Side-chain substitutions in a minibinder against an LPS-assembly lipoprotein

The target was an LPS-assembly lipoprotein from Paracoccaceae, with this sequence: MSSFNRRFLLGLLALAPAACTFTPAYAPGGPAAGLQNAVRVDNPDSKNSFDLVERLEERLGRPQTPRFALRYTITTKSIGVGITPENATTRYNLNGTVDWVLTDLAGTTVTQGRAQSFTSWSATGSTVAGLSAEEDAAYRLMRILADQIVTRLVASAGSIL

The starting design was a minibinder of 91 residues: ERTIDLDDRDRDDVILRGQLLVRSVDVSRRDPATVTVRLENGERFRVRGDRLEIDRDDDDNRVFVLYDRDDNRGYVLIDRGRLFAFPRPGR

Predicted starting complex, target first:
Amino acid sequence: MSSFNRRFLLGLLALAPAACTFTPAYAPGGPAAGLQNAVRVDNPDSKNSFDLVERLEERLGRPQTPRFALRYTITTKSIGVGITPENATTRYNLNGTVDWVLTDLAGTTVTQGRAQSFTSWSATGSTVAGLSAEEDAAYRLMRILADQIVTRLVASAGSIL
Amino acid sequence: ERTIDLDDRDRDDVILRGQLLVRSVDVSRRDPATVTVRLENGERFRVRGDRLEIDRDDDDNRVFVLYDRDDNRGYVLIDRGRLFAFPRPGR
């Protein structure tokens, strides 16, 4: 019965490379296919929410007939992390948190969560350069947080679809 | 002076993220719907679309949503005197 031993060996190889890792979130037949064009994201009301919503709509689409609504609350804080011997701050972390709620159309919570991350920027001697770097750090942070939210929605797709 | 027509899908978008200070705002719901922002630097930024929704109109926070003919949203936000604009339709 050599085919039994070969089935074990082939089954082990097949399980190792790709079957257990992932399917692209938006591929047809993927676990999150039903999330595409199904989520209405709340309108932005600040520069941070503009950047968050831009990325969320890029990833999730914007439905005419949604199945879900996504609400969010953004909190950010800048913290100096690099200081010279003269007490001049040379680096900042921009910490960000998004508390989010996915509801159905009746307003009932389907799932919820929190995205947290940070980006860094250098305050290297130019006010113009520091201002541009700070704005870029905030933009990058919102995109990271949006991608975390999408990842959580994809991970929850089997239970919410 | 810049004018963005949401129905013109071949134009590059201008995305504003609070780097420009607002002097005043004129809003028209006529055909076409228009939000015109006069900036402290003397320039004007105008967004034109098929339909306009005013989602918030507080003294410190104003949110305008303009729609193209296909109902794609473009956003114009004024938050504490700063202009945010994402007028690109259908993304």

The site centred on a target helix bearing Lys47, Phe50, Glu54 and Glu57, with the Asn43 to Ser46 loop on one side and the Arg62 loop on the other. The binder faced it with a set of strands. All the structures and binding outcomes here were computed, not measured. In each round, a variant was ranked against the best design so far, which I will call the template.

Round one combined Phe84→Asp and Phe86→Asn. Both binder rings had rested on target Phe50, the first also reaching Lys47 and the second Glu54. The variant was predicted to bind far less tightly than the template. No reliable pose emerged, but small polar side chains probably made poor cover for that aromatic patch.

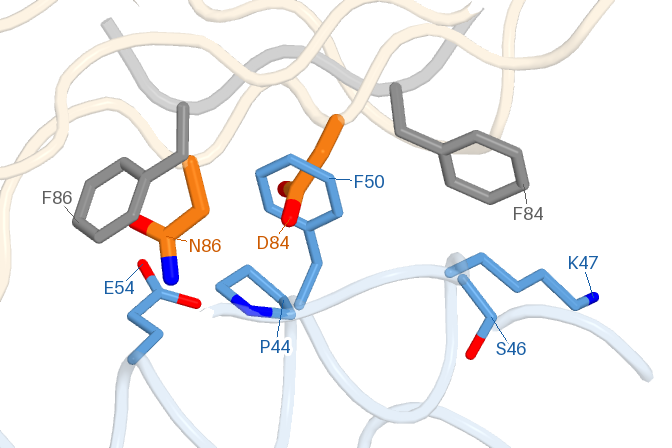
Phe84→Asp and Phe86→Asn overlaid on the earlier pose near target Lys47, Phe50 and Glu54, with old side chains gray, new ones orange and target residues blue. Throughout, dashed lines are the polar contacts of just the one model drawn; the description keeps to bonds found in a majority of the models.

Round two paired Arg17→Tyr with Arg73→Glu. Binder Arg17 had formed a salt bridge with target Glu54 and touched Tyr139, while binder Arg73 bridged to target Glu57 and hydrogen-bonded to Asn43. The modelled complex showed severely impaired binding. Its pose was uncertain, though losing two positive charges opposite an acidic helix was a plausible cause.

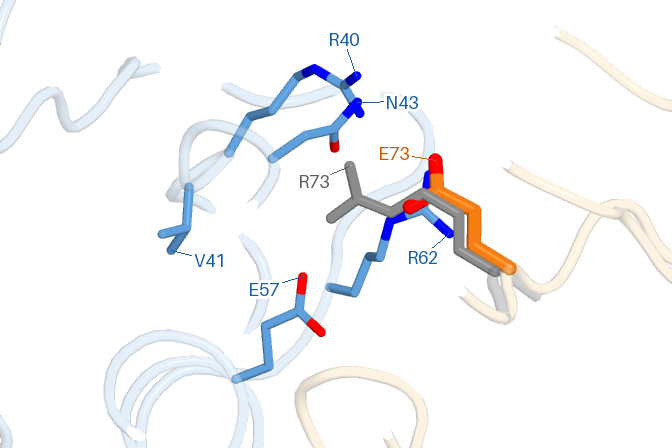
Arg73→Glu overlaid on the earlier pose, near target Arg40, Asn43 and Glu57.

Round three replaced the same salt-bridging pair through Arg17→Gly and Arg73→Glu. Predicted binding went sharply down, again without a dependable pose. The shared glutamate may have repelled target Glu57, but neither round isolated it.

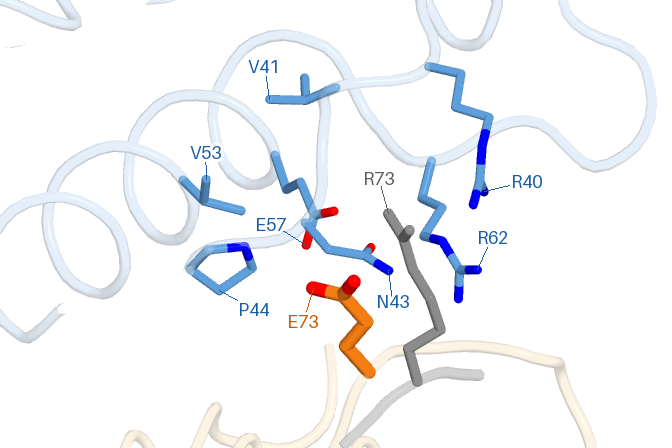
Arg73→Glu overlaid on the earlier pose, with target Asn43, Val53 and Glu57.

Round four brought Val76→Ile, Phe86→Arg and Gly90→Arg. Of the old residues, only Phe86 had steady contacts, with target Phe50 and Glu54. The variant showed greatly improved computed binding and became the template. Binder Arg86 formed a salt bridge with target Glu57 and lay against Glu54 and the like-charged Arg62, while the other two new residues found no lasting partner. Added positive charge may have suited the acidic helix, but no single substitution could be credited.

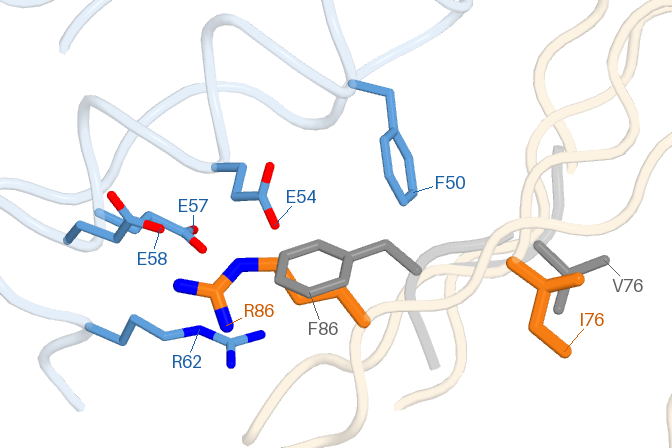
Phe86→Arg and Val76→Ile, with target Phe50, Glu54, Glu57 and Arg62.

Round five tried Pro89→Thr, where the proline had leaned on target Arg62. In predicted binding, this was a step backward. Threonine kept the contact and added a hydrogen bond, so the contacts did not explain the loss. Perhaps the loop benefited from proline's stiffness.

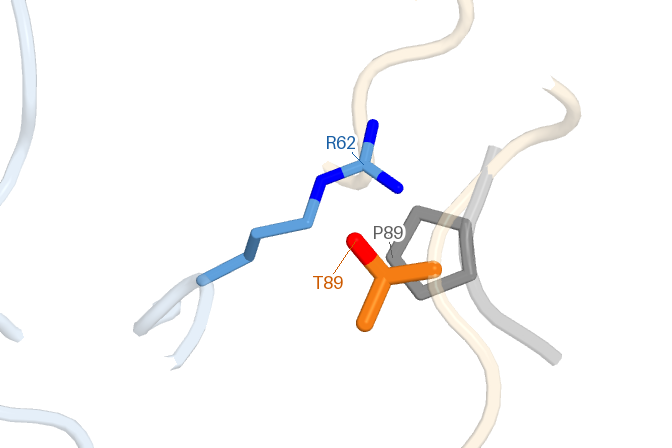
Pro89→Thr beside target Arg62.

Round six made Asp55→Val, at a residue lying against target Asp45. This yielded a binder expected to grip more firmly, and it became the template. Valine touched the same aspartate, so the likely benefit was relief from repulsion between two negative charges.

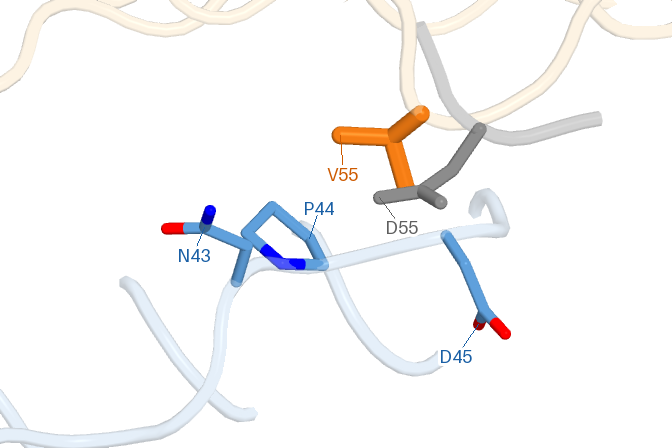
Asp55→Val beside target Asn43, Pro44 and Asp45.

Round seven combined Leu77→Phe and Arg86→Lys. The leucine had sat on target Lys47 and Phe50, and the arginine had bridged to target Glu57. The variant was predicted to bind much less tightly. Phenylalanine additionally reached target Ser46, while lysine lost the bridge and stayed near target Arg62. Either crowding or poorer charge pairing could have been responsible.

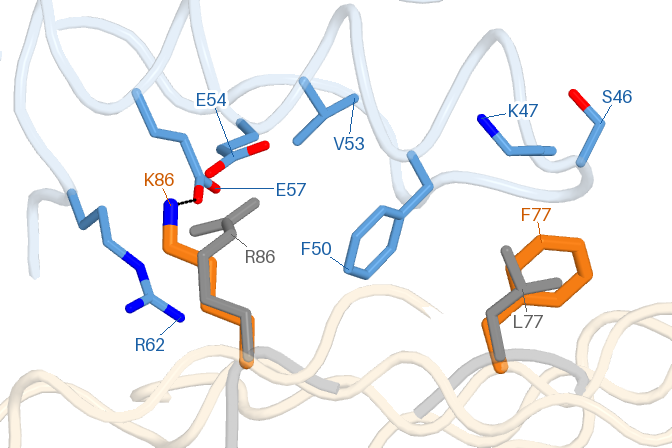
Leu77→Phe and Arg86→Lys, with target Ser46, Phe50, Glu57 and Arg62.

Round eight changed that leucine over target Lys47 and Phe50 alone, as Leu77→Tyr. The modelled complex showed badly impaired binding. Tyrosine kept both contacts, reached target Ser46 and hydrogen-bonded to the backbone of Lys47. Despite those additions, the large ring apparently fitted less well than leucine.

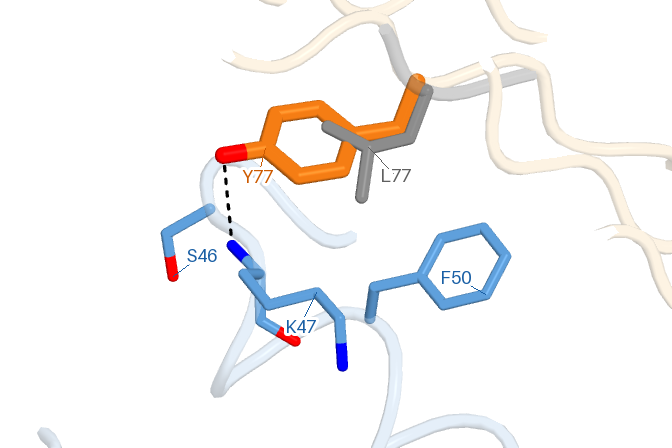
Leu77→Tyr against target Ser46, Lys47 and Phe50.

Round nine applied Leu77→Ile and Phe84→Ile, at two residues that each touched target Lys47 and Phe50. Computed binding went steeply down. The first isoleucine retained only Phe50 and the second only Lys47, the pose shifted, and binder Tyr75 lost its hydrogen bond to target Glu57. This suggested that the patch needed a particular shape as well as hydrophobicity.

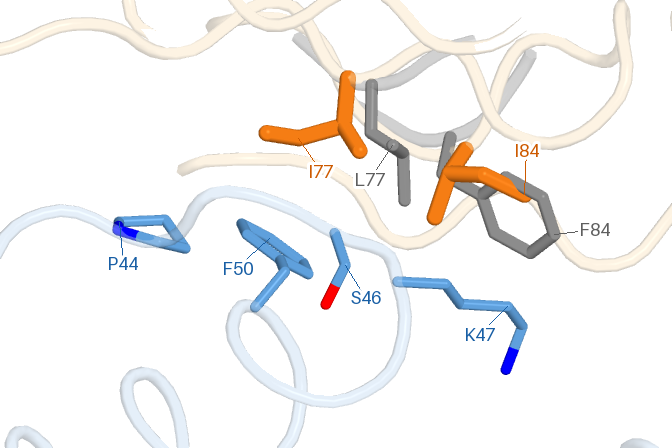
Leu77→Ile and Phe84→Ile, with target Pro44, Ser46, Lys47 and Phe50.

Round ten paired Leu77→Phe, over the same patch, with Ala85→Leu, where alanine had only grazed target Phe50. The variant showed greatly reduced predicted binding. Binder Leu85 still hardly reached the target, and the new ring again extended to target Ser46. Every variant with a ring at binder position 77 had fared poorly, which pointed to limited room there.

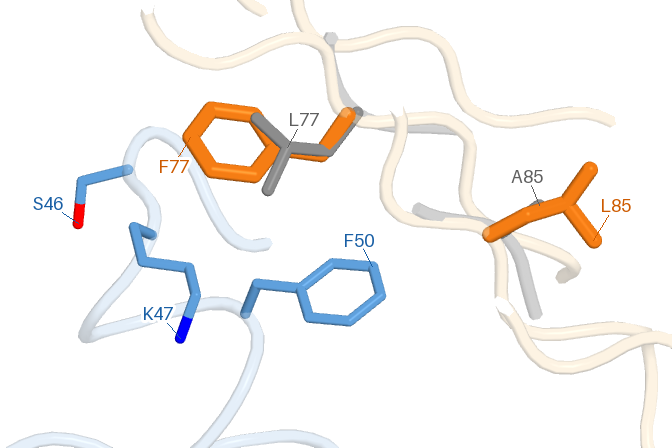
Leu77→Phe and Ala85→Leu near target Ser46, Lys47 and Phe50.

Round eleven made Val55→Asp, Arg86→Phe and Arg90→Gly. On the target, the old residues had respectively touched Asp45, bridged to Glu57 and brushed Glu58. For modelled binding, this was a large step backward. The aspartate hydrogen-bonded to target Asn43, and the phenylalanine covered target Phe50 and Glu54 without a salt bridge. Restoring the acid probably contributed, given round six, but the other shares were unresolved.

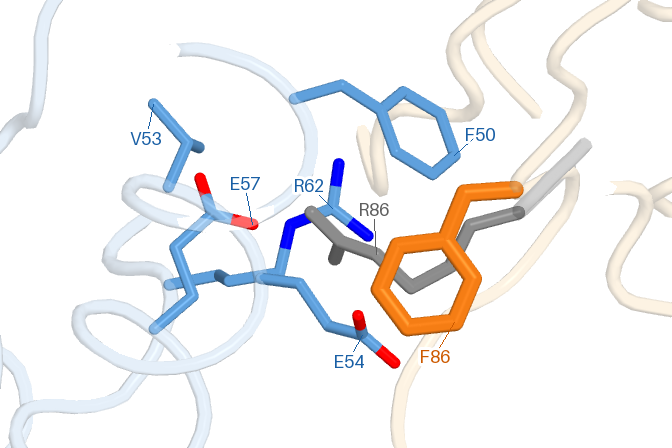
Arg86→Phe, with target Phe50, Glu54, Glu57 and Arg62.

Round twelve introduced Asn61→Leu and Pro87→Ile, at positions with no steady target contact. The resulting binder was predicted to grip more firmly and became the template. Binder Leu61 settled against target Ser46, while binder Ile87 found no regular partner. Its neighbour Arg86 moved clear of the charge of target Arg62 and hydrogen-bonded to the backbone of Phe50. The gain could have come from new packing, an adjusted strand, or both.

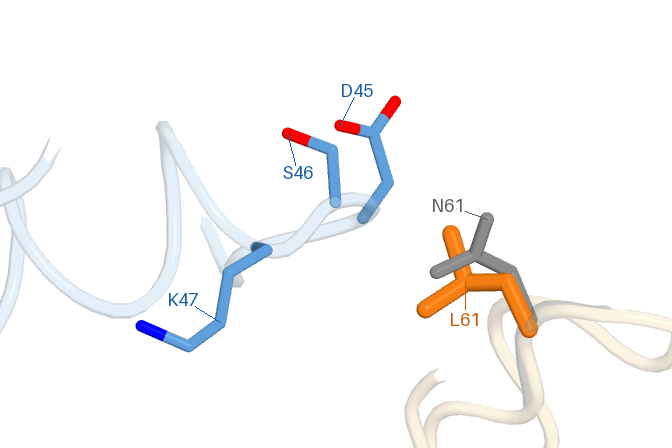
Asn61→Leu beside target Asp45, Ser46 and Lys47.

Round thirteen combined Val55→Lys, Arg86→Lys and Arg90→Tyr. On the target, the first old residue had touched Asp45, the second Phe50 and Glu54, and the third, faintly, Arg62 and Gln64. The variant was predicted to bind about as tightly as the template, which stayed in place. Binder Lys55 lay on target Asn43 and Asp45, binder Lys86 bridged to target Glu54, and the tyrosine hydrogen-bonded to the backbone of target Pro63. These positions seemed tolerant, although opposing effects might have cancelled.

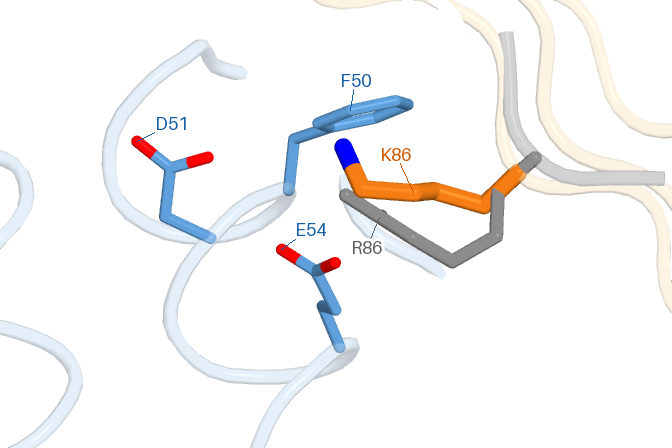
Arg86→Lys near target Phe50, Asp51 and Glu54.

Round fourteen tested Arg90→Leu, where arginine had skimmed target Arg62 and Gln64. The computed complex showed essentially unchanged binding, and the substitution was not kept. Leucine made fuller contact with both, while binder Leu61 lost touch with target Ser46. A positive charge here appeared dispensable.

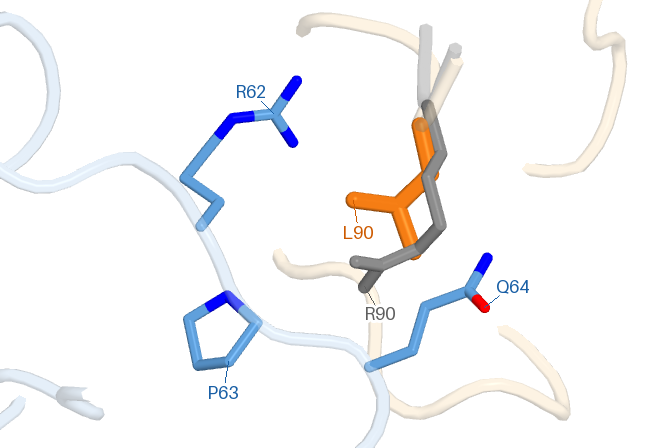
Arg90→Leu beside target Arg62, Pro63 and Gln64.

Round fifteen applied Tyr75→Arg and Phe84→Tyr. Binder Tyr75 had covered target Pro44, Phe50 and Val53 and hydrogen-bonded to Glu57, while binder Phe84 rested on target Lys47 and Phe50. Predicted binding went down. The arginine bridged to target Glu57 and bonded to Asn43 but lost Val53, and the new tyrosine kept the phenylalanine's partners. Extra polarity around a hydrophobic patch was a possible cost of either change.

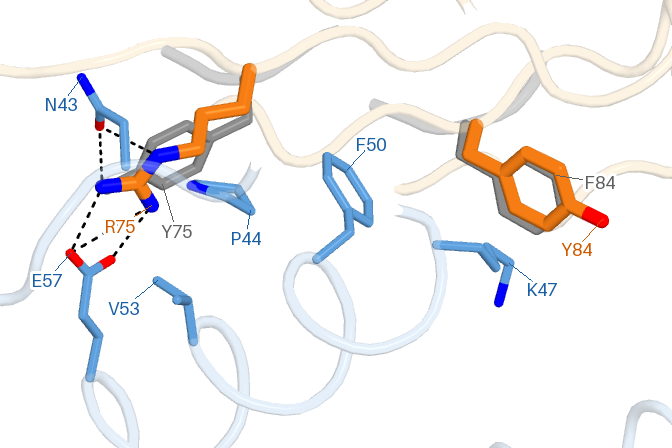
Tyr75→Arg and Phe84→Tyr, with target Asn43, Lys47, Phe50, Val53 and Glu57.

Round sixteen made Arg86→Asn, where arginine had touched target Glu54 and Phe50 and bonded to the latter's backbone. In modelled binding it was neither a clear gain nor a loss, so the template stood. Asparagine still touched target Phe50 and hydrogen-bonded to Arg62, perhaps trading one polar contact for another.

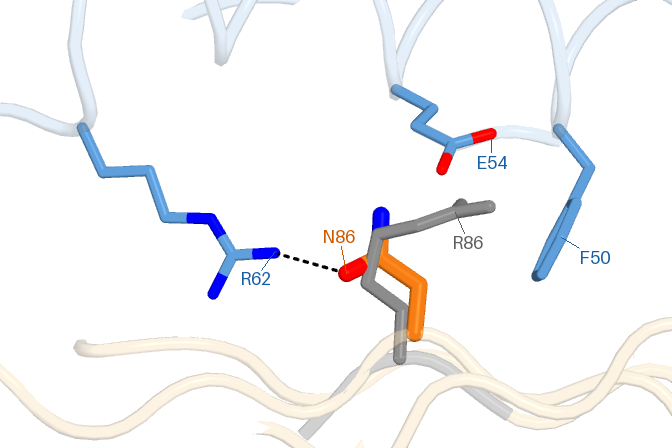
Arg86→Asn, with target Phe50, Glu54 and Arg62.

Round seventeen brought Ala33→Gly, Ile76→Val and Arg86→Phe. Only the arginine had steady partners, target Phe50 and Glu54. This binder was expected to grip about as firmly and was not carried forward. The ring lay along target Glu54, Glu57 and Glu58, and binder Arg73 lost its bridge to target Glu57. This template evidently did not depend on arginine at position 86.

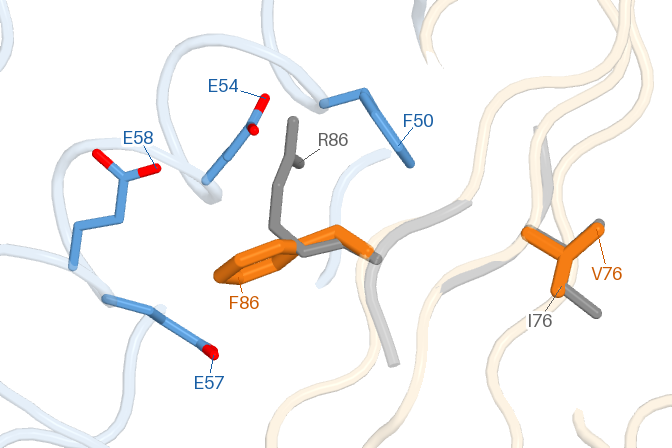
Arg86→Phe and Ile76→Val, with the old binder overlaid on the new pose near target Phe50, Glu54, Glu57 and Glu58.

Round eighteen tried Arg73→Met. The arginine had lain against target Arg40, hydrogen-bonded to Asn43 and the Val41 backbone, and bridged to Glu57. The variant was predicted to bind far less tightly. Methionine lost all of those contacts, making only a backbone hydrogen bond to target Arg62. The likely reason was that a nonpolar chain could not sustain the arginine's polar network.

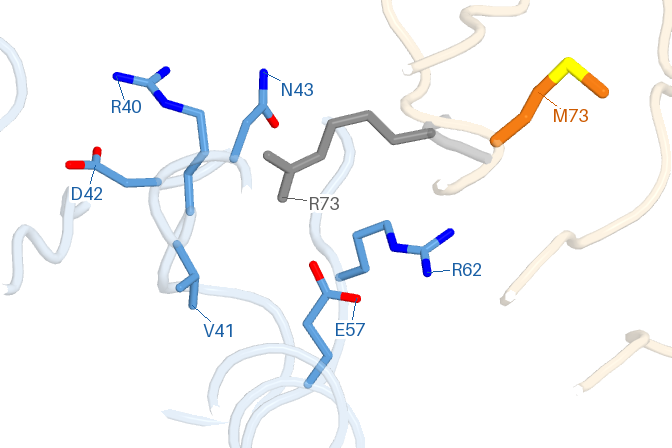
Arg73→Met among target Arg40, Val41, Asn43, Glu57 and Arg62.

The best design overall was therefore the template from round twelve, carrying Asp55→Val, Asn61→Leu, Val76→Ile, Phe86→Arg, Pro87→Ile and Gly90→Arg. It had a confidently modelled interface and was predicted to bind far better than the start.

Its sequence was: ERTIDLDDRDRDDVILRGQLLVRSVDVSRRDPATVTVRLENGERFRVRGDRLEIVRDDDDLRVFVLYDRDDNRGYILIDRGRLFARIRPRR

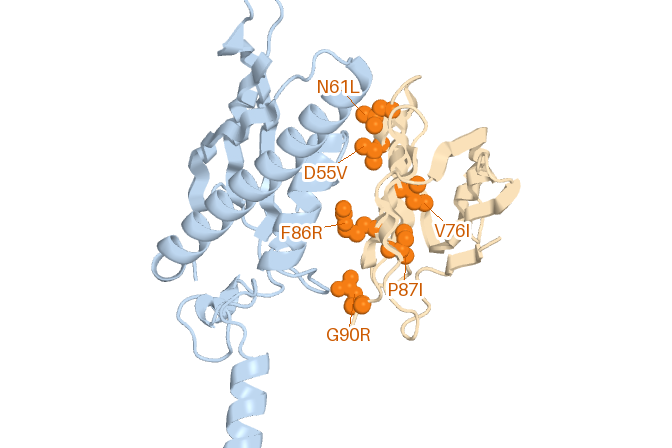
The final complex, with the target pale blue, the binder pale orange and side chains that differ from the start as orange spheres.

So what did this target want from a binder? The predictions favored a closely fitted hydrophobic cover for target Phe50, made of binder Tyr75, Leu77 and Phe84, with the clearest evidence for leucine at 77. Beside it they favored binder Arg73, linking target Val41, Asn43 and Glu57. Binder Arg17 paired with target Glu54, though it was never changed alone.

Around the binder's edges, they favored valine over an acid at 55, proline at 89, and Leu61 together with Ile87, while positions 86 and 90 accepted several kinds of side chain in the best template. They argued against an aromatic ring at 77, loss of the arginine at 73, and combinations that shrank the hydrophobic cover or made it more polar. Extra contacts alone did not guarantee better predicted binding.